Antibody Fv designs against a halobacterial output domain-containing protein

Target, from Halobacteria: MSTVDSSSTSAADGETSVSFAVVEAVSAAVETPPLELPPLARAIDPDALNALFTDSRPGSQVEFRYAGCVVTVRSDRTVTVSADD

Starting Fv, numbered sequentially along each chain: VH: EVQLLESGGGVVQPGGSLRLSCAASGFTEDDHYTNWVRQAPGRGLEWVSAIEDFGDKTYYADSVKGRFTISRDNSKNTLYLQMNSLRAEDTAVYYCAKAVALWFGDYYGRPMLYWGQGTLVTVSS VL: DIVMTQSPLSLPVTPGEPASISCRSSQSPEERDGRRFLDWYLQKPGQSPQLLIYLASYRLSGVPDRFSGSGSGTDFTLKISRVEAEDVGVYYCMQGSHFPSTFGQGTRLEIK

In silico complex, binder last:
């Protein structure tokens, strides 16, 4: 198991898009600009992902595959990106 | 490769009509919006109209609303701009431009990656 | 409509020297999620516009790294670290966060 950690924090007030934080974290991890990544919507519904973490309970997390990576979003809105092996 | 080709420009009198076409080829993924952007001689760029590539939503600048109609023929992979009640200030080169798919879909905030070469519309008496 | 104001409108530059173009918006093109929908386009003489920079700071693939975009709030900048002859043309900023999308007036970069 290997992990390429990326801690990403948007604004603290619940209006923050975790979807944008995911795209930025994956963009950095695979060294590919956002416009050149596959659309996030093909991997996960971005509006649903954002809504899930607006009122999430402590300890909640979501894991999904995107752009050749395994992406984990946690209730504190940290984003972890690791290789999909 | 990806290409956009405008046609249908010409010279018309004020009050006249023209129909512009934008033929698209070489696209392998969904694009969400195609735009018309115009440039009056010696002037800057002005956004005019947009249409969803795979939906029915259309958008117009206030300066053309009610006079211009954007439409799409998916069987020919072609977009049209029907321009009615033309005025001298509509004289411009008209470009079609595609905003490519982003990681989530919203009309706003979409960069226009692909542009055609433009077609000239001249409105003069 | 959001007004985009560029300065300077005319920019003569000696080859090899840096250039800087300012773009100010009447309202911030920043969305609630932090995205800044501010793009830069170059229109070379006799050509259609071409995208250089999107989301304020990301270079399109194939754009030389001497081009950089920056800014926040209502103030944005395009920099060229070392101007080359092929950089001649008119540079436009565009906001895409508020309907309708609007362009700056353009900055004409010329070799002097």

All structures and effects described here were computed, and none was measured in an experiment.

Round 1. VL Y54→S + VL S61→Y changed a framework tyrosine and a CDR-L2 serine, whose contacts were unknown because the starting Fv could not be placed reliably on the target. Predicted binding was reduced, and the start remained the running best. The variant could not be placed either, leaving no structural explanation.

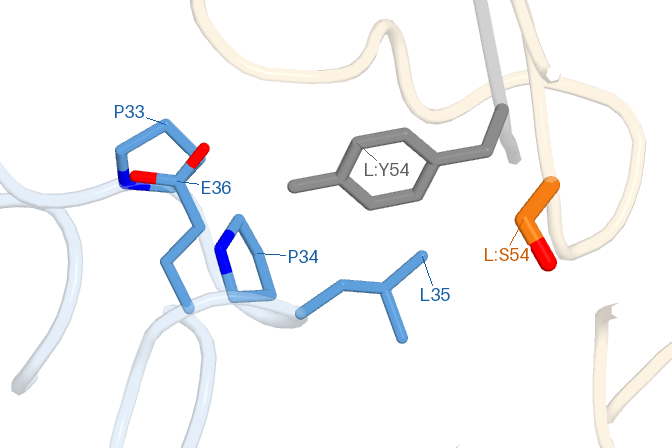
VL Y54→S beside target P33, P34, L35 and E36, with the old side chain gray, the new one orange and target residues blue. In every panel, a dashed line is a polar contact in that particular model; the text goes by what most predictions agree on, which may be fewer bonds.

Round 2. VH D106→E + VL D33→T replaced aspartates in CDR-H3 and CDR-L1, again with no known contacts. The pair was predicted to stabilize the complex and became the running best. A credible pose emerged, with VL T33 grazing target E15, T16 and S17, and VH E106 close to the similarly charged target D47. Removing an acid near E15 may have eased repulsion, though neither mutation was tested alone.

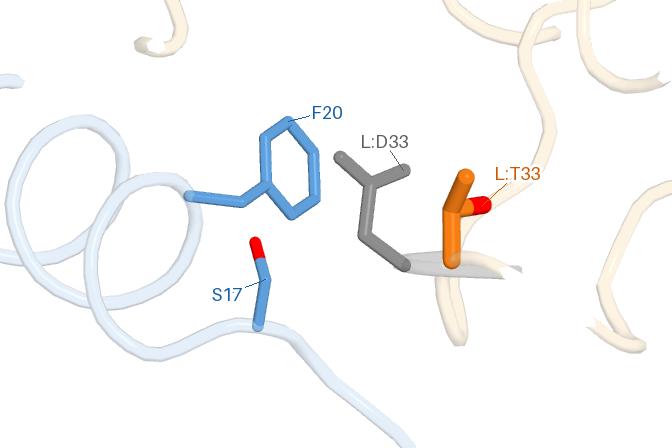
VL D33→T with target S17 and F20.

Round 3. VL R35→K + VL Y54→L + VL Y58→P altered contacting residues. In CDR-L1, R35 had rested against target F20 and formed a salt bridge with target E24. Both tyrosines had lain against target P34, and Y54 also met target L35 and hydrogen-bonded to its backbone. Predicted binding was much weaker, and the mutations were dropped. No reliable pose remained. Aromatic rings stack well on proline, so losing them was a plausible cause, as was the loss of the Y54 hydroxyl or the arginine's broad charged group.

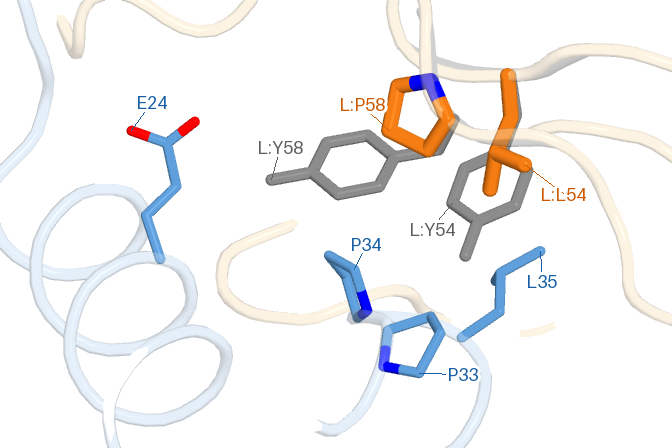
VL Y54→L + VL Y58→P laid onto the earlier design's pose, with target E24, P33, P34 and L35.

Round 4. In VH G105→N + VL Y54→A, the CDR-H3 glycine had brushed target P46 and D47, while the tyrosine had covered target P34 and L35 and bonded to the L35 backbone. The pair was predicted to destabilize the complex severely and was discarded. The Fv lost its defined placement. Alanine could supply neither ring nor hydroxyl, and asparagine may have crowded a turn suited to glycine.

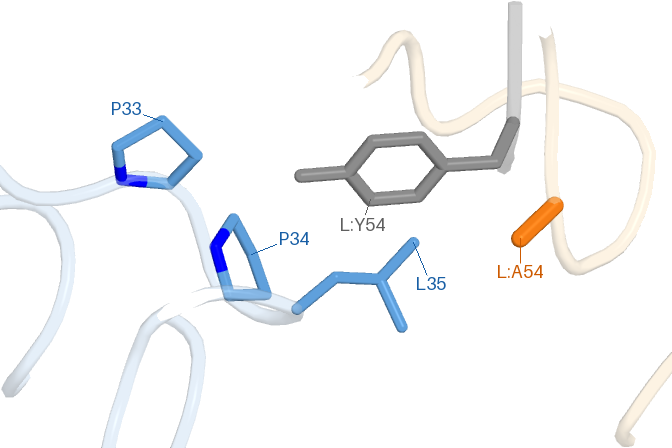
VL Y54→A with target P33, P34 and L35.

Round 5. VH D30→E + VH D31→Y + VL E30→P changed acids in CDR-H1 and CDR-L1. VH D30 had no lasting contact, VH D31 touched target P39 and formed a salt bridge with target R42, and VL E30 sat near the acidic target E15. Predicted binding improved, giving a new running best. VH Y31 lay against target P39 and A41, while neither new residue at position 30 held a contact. Added nonpolar contact and less repulsion from E15 may together have outweighed the lost salt bridge.

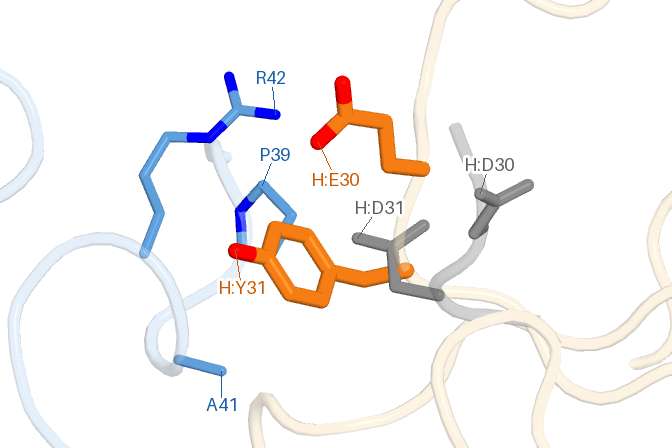
VH D31→Y + VH D30→E with target P39, A41 and R42.

Round 6. VH G109→Y + VL E31→N replaced a CDR-H3 glycine that made no regular contact and a CDR-L1 glutamate that skimmed target E15. Predicted binding was stronger, and both were carried forward. Neither new side chain engaged the target, but VH W103 gained contact with target A41. Removing another negative charge near E15 may have helped, or the tyrosine may have reshaped CDR-H3.

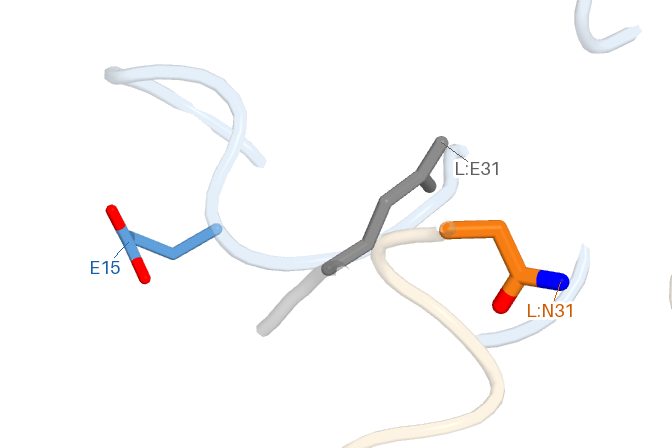
VL E31→N with target E15.

Round 7. VH L113→Y + VL R36→G paired a CDR-H3 leucine lacking steady contacts with a CDR-L1 arginine that leaned on target F20 and formed a salt bridge with target E24. Predicted binding fell sharply, so the running best stood. Neither replacement engaged the target. VL R35 took over the bridge to E24 and VH P111 settled against target L35, without making up the loss. Arginine's combination of a long packing surface and a positive tip was probably missed, although the tyrosine could also have hurt.

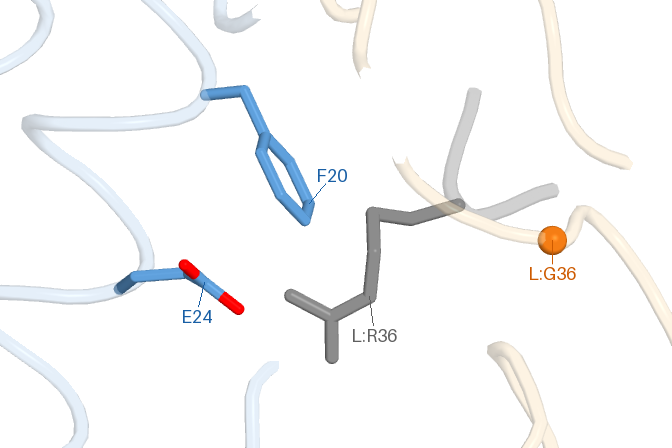
VL R36→G with target F20 and E24.

Round 8. VH T34→D + VH W103→S + VH E106→S came next. T34 had no persistent contact, W103 lay across target A41, P46 and D47, and E106 made a backbone hydrogen bond to target D47. The set was predicted to destabilize the complex and was not kept. D34 and S103 held no contacts, while S106 retained the backbone bond and added another hydrogen bond to D47. Gains elsewhere included a salt bridge from VL R32 to target D13, but VL R36 left target F20. Lost packing may have cost more than these additions returned, and the acid at VH 34 was another suspect.

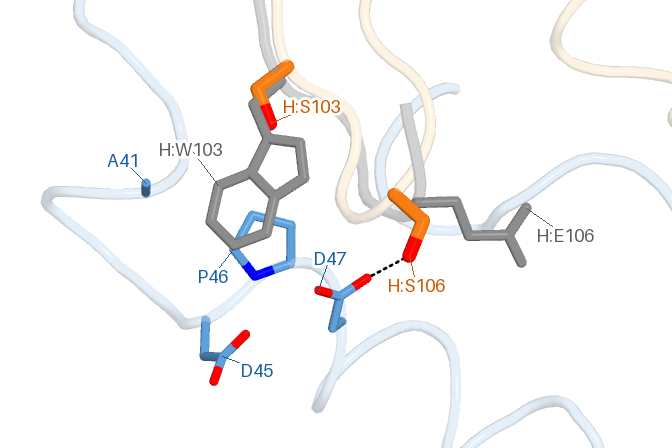
VH W103→S + VH E106→S with target A41, D45, P46 and D47.

Round 9. VH P111→V + VH L113→V changed the end of CDR-H3, where the proline had lightly touched target L35 and the leucine had no consistent partner. Predicted binding improved, and this became the running best. Both valines only grazed L35. Compact nonpolar side chains suit a leucine neighbor, but such faint contacts explained little of the gain.

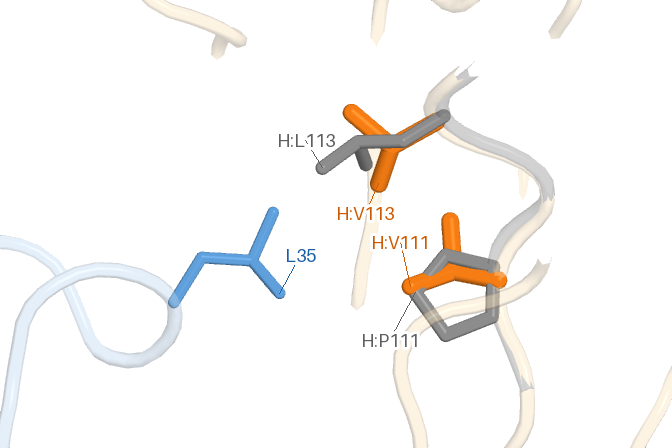
VH P111→V + VH L113→V with target L35.

Round 10. In VH E106→N + VL R36→V, the glutamate had made a backbone hydrogen bond to target D47, and the arginine had lain along target T16 and F20 while pairing with target E24. Predicted binding was weaker, and neither mutation was retained. N106 preserved the bond, but V36 lost the arginine's contacts. VL F37 moved against target F20, and VL R32 left target G14 and T16. A short, uncharged side chain at VL 36 was the likelier cause.

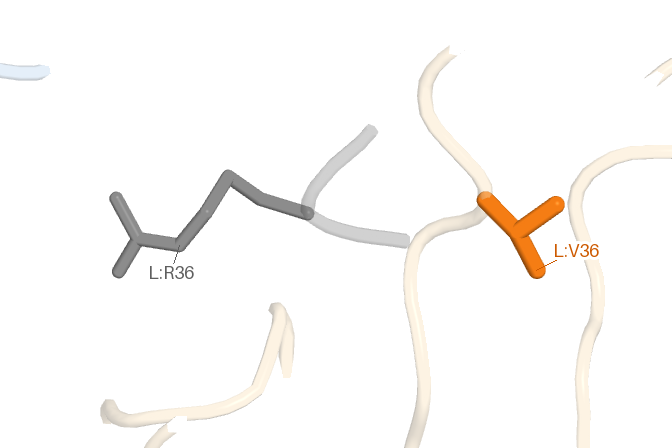
VL R36→V, with the old binder laid onto the new pose and no target residue near enough to draw.

Round 11. VH W103→N + VH Y107→D + VL S97→A replaced the tryptophan resting on target A41 and P46, along with CDR-H3 and CDR-L3 residues that had no stable contacts. Predicted binding was essentially unchanged, and the running best stayed. N103 still touched P46, while D107 and A97 remained unengaged. VH L102 gained target P34 and VH V111 sat more firmly on target L35, perhaps offsetting the loss of A41. A large aromatic at VH 103 therefore seemed dispensable in this combination.

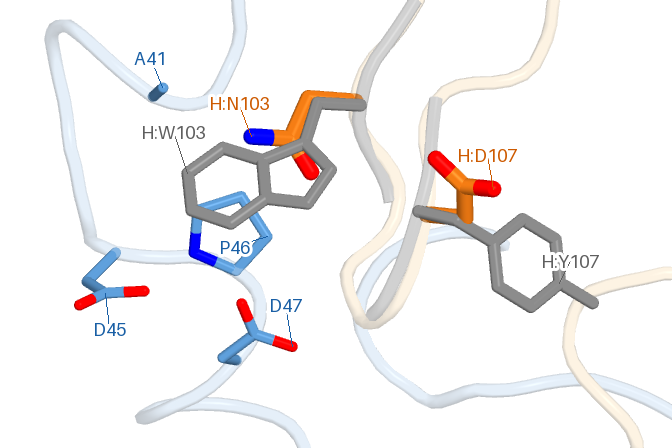
VH W103→N + VH Y107→D with target A41, D45, P46 and D47.

Round 12. VL R36→L + VL Y54→G changed the arginine contacting target T16, F20 and E24 and the tyrosine contacting target P34 and L35. A large drop in predicted binding followed, and the pair was rejected. No dependable pose was found. Leucine could not form the E24 salt bridge, nor glycine the tyrosine's packing and hydrogen bond, and either loss may have been enough.

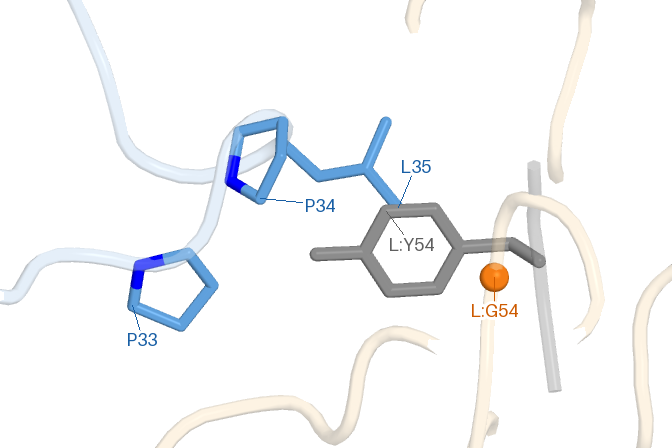
VL Y54→G with target P33, P34 and L35.

Round 13. In VH F104→W + VL Y54→M, the CDR-H3 phenylalanine had nestled against target S19, F20 and V23 and made a backbone hydrogen bond to target N50. The tyrosine had held target P34 and L35. Predicted binding was greatly reduced, leaving the running best in place. The binding arrangement became uncertain. Tryptophan may have been too bulky for the site, while methionine, though hydrophobic, lacked tyrosine's ring and hydroxyl.

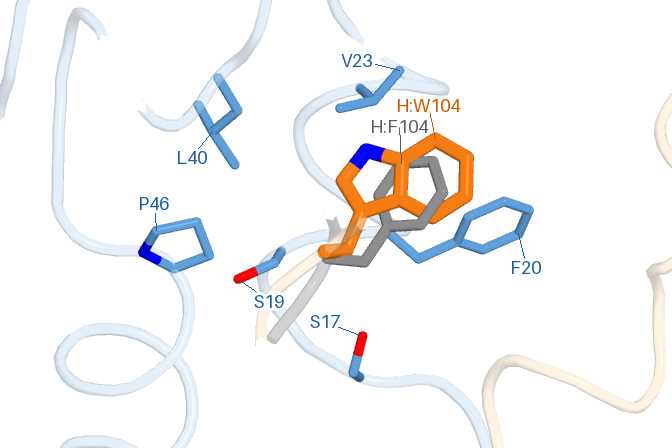
VH F104→W with target S17, S19, F20, V23, L40 and P46.

Round 14. VH F104→R + VL S61→E replaced the same phenylalanine, set against target S19, F20 and V23, and a serine that just reached target E36. The mutations were predicted to destabilize the complex strongly and were dropped. The pose shifted. R104 kept the backbone bond to target N50 but left the nonpolar patch for a salt bridge with target D47, and VH E106 lost its bond to D47. VL E61 sat near the equally negative E36. The vacated patch and added repulsion probably outweighed the new bridge.

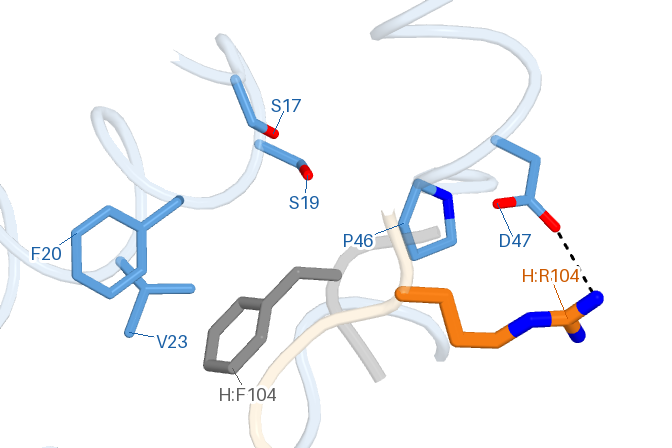
VH F104→R with target S17, S19, F20, V23, P46 and D47.

Round 15. VH R110→P + VL G96→S changed CDR-H3 and CDR-L3 residues with no sustained target contact. Predicted binding was reduced, and the running best was retained. The replacements made no contact either. VL R32 traded target G14 and T16 for a salt bridge with target D13, while VH L102 and V111 gained packing at target P34 and L35. These changes gave no clear explanation, though altered loop shape was possible.

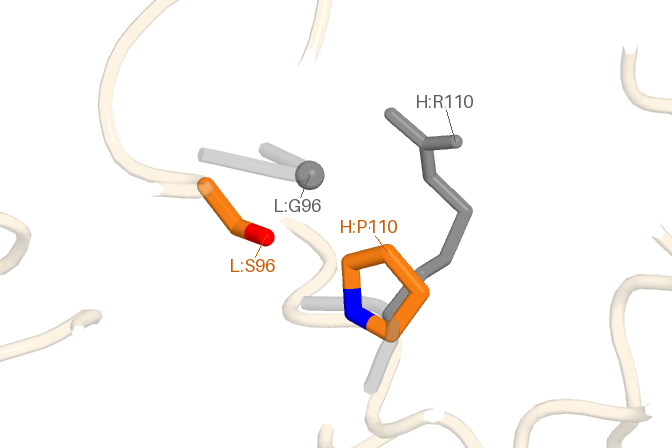
VH R110→P + VL G96→S, with no target residue close enough to show.

Round 16. VH Y108→D + VL P29→S + VL H98→Y involved CDR-H3, CDR-L1 and CDR-L3 positions that had not steadily engaged the target. Predicted binding was weaker, and the set was discarded. The new residues stayed out of contact too. VL T33 gained target S17 and F20, but VL R35 and S72 both lost target E15. Removing the proline may have loosened CDR-L1, although the cause was not isolated.

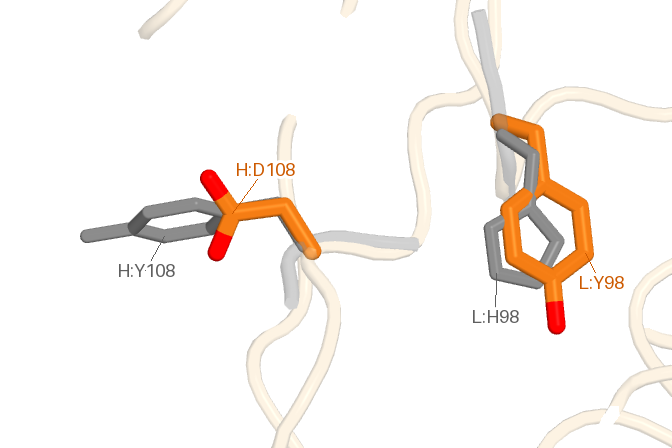
VH Y108→D + VL H98→Y, with no target residue within drawing distance.

The best design overall came from round 9 and carried the mutations of rounds 2, 5, 6 and 9. Its predicted binding was far stronger than the start's, with a confidently modelled interface in which VH E30 now formed a salt bridge with target R42.

Final Fv: VH: EVQLLESGGGVVQPGGSLRLSCAASGFTEEYHYTNWVRQAPGRGLEWVSAIEDFGDKTYYADSVKGRFTISRDNSKNTLYLQMNSLRAEDTAVYYCAKAVALWFGEYYYRVMVYWGQGTLVTVSS VL: DIVMTQSPLSLPVTPGEPASISCRSSQSPPNRTGRRFLDWYLQKPGQSPQLLIYLASYRLSGVPDRFSGSGSGTDFTLKISRVEAEDVGVYYCMQGSHFPSTFGQGTRLEIK

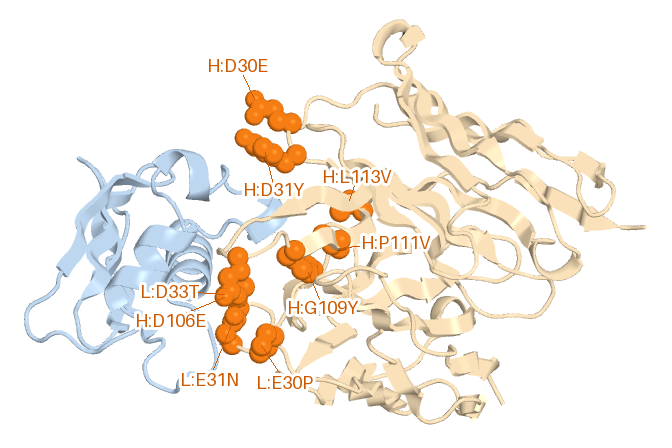
The whole final complex, with the target pale blue, the binder pale orange and side chains that differ from the start as orange spheres.

The predictions favored covering two nonpolar areas of the target. The helical face at target S19, F20 and V23 suited phenylalanine at VH 104. Target P34 and L35 suited tyrosine at VL 54, with its hydrogen bond to the L35 backbone, supported by VL L55 and Y58 and by VH V100 and L102. Every variant replacing VH F104 or VL Y54 had weaker predicted binding, though each carried other mutations. With the same caveat, VL 36 favored arginine, which could lie along target F20 and pair with target E24.

Around these, the models favored tyrosine at VH 31 against target P39, an acid at VH 30 near target R42, and backbone hydrogen bonds from CDR-H3 to target D47 and N50. VH 103, over target P46, tolerated asparagine in one combination. The predictions argued for neutral residues at VL 30, 31 and 33 near target E15, and against placing an acid beside target E36, shortening VL R36, or giving up aromatic packing at target F20 and V23 for a salt bridge.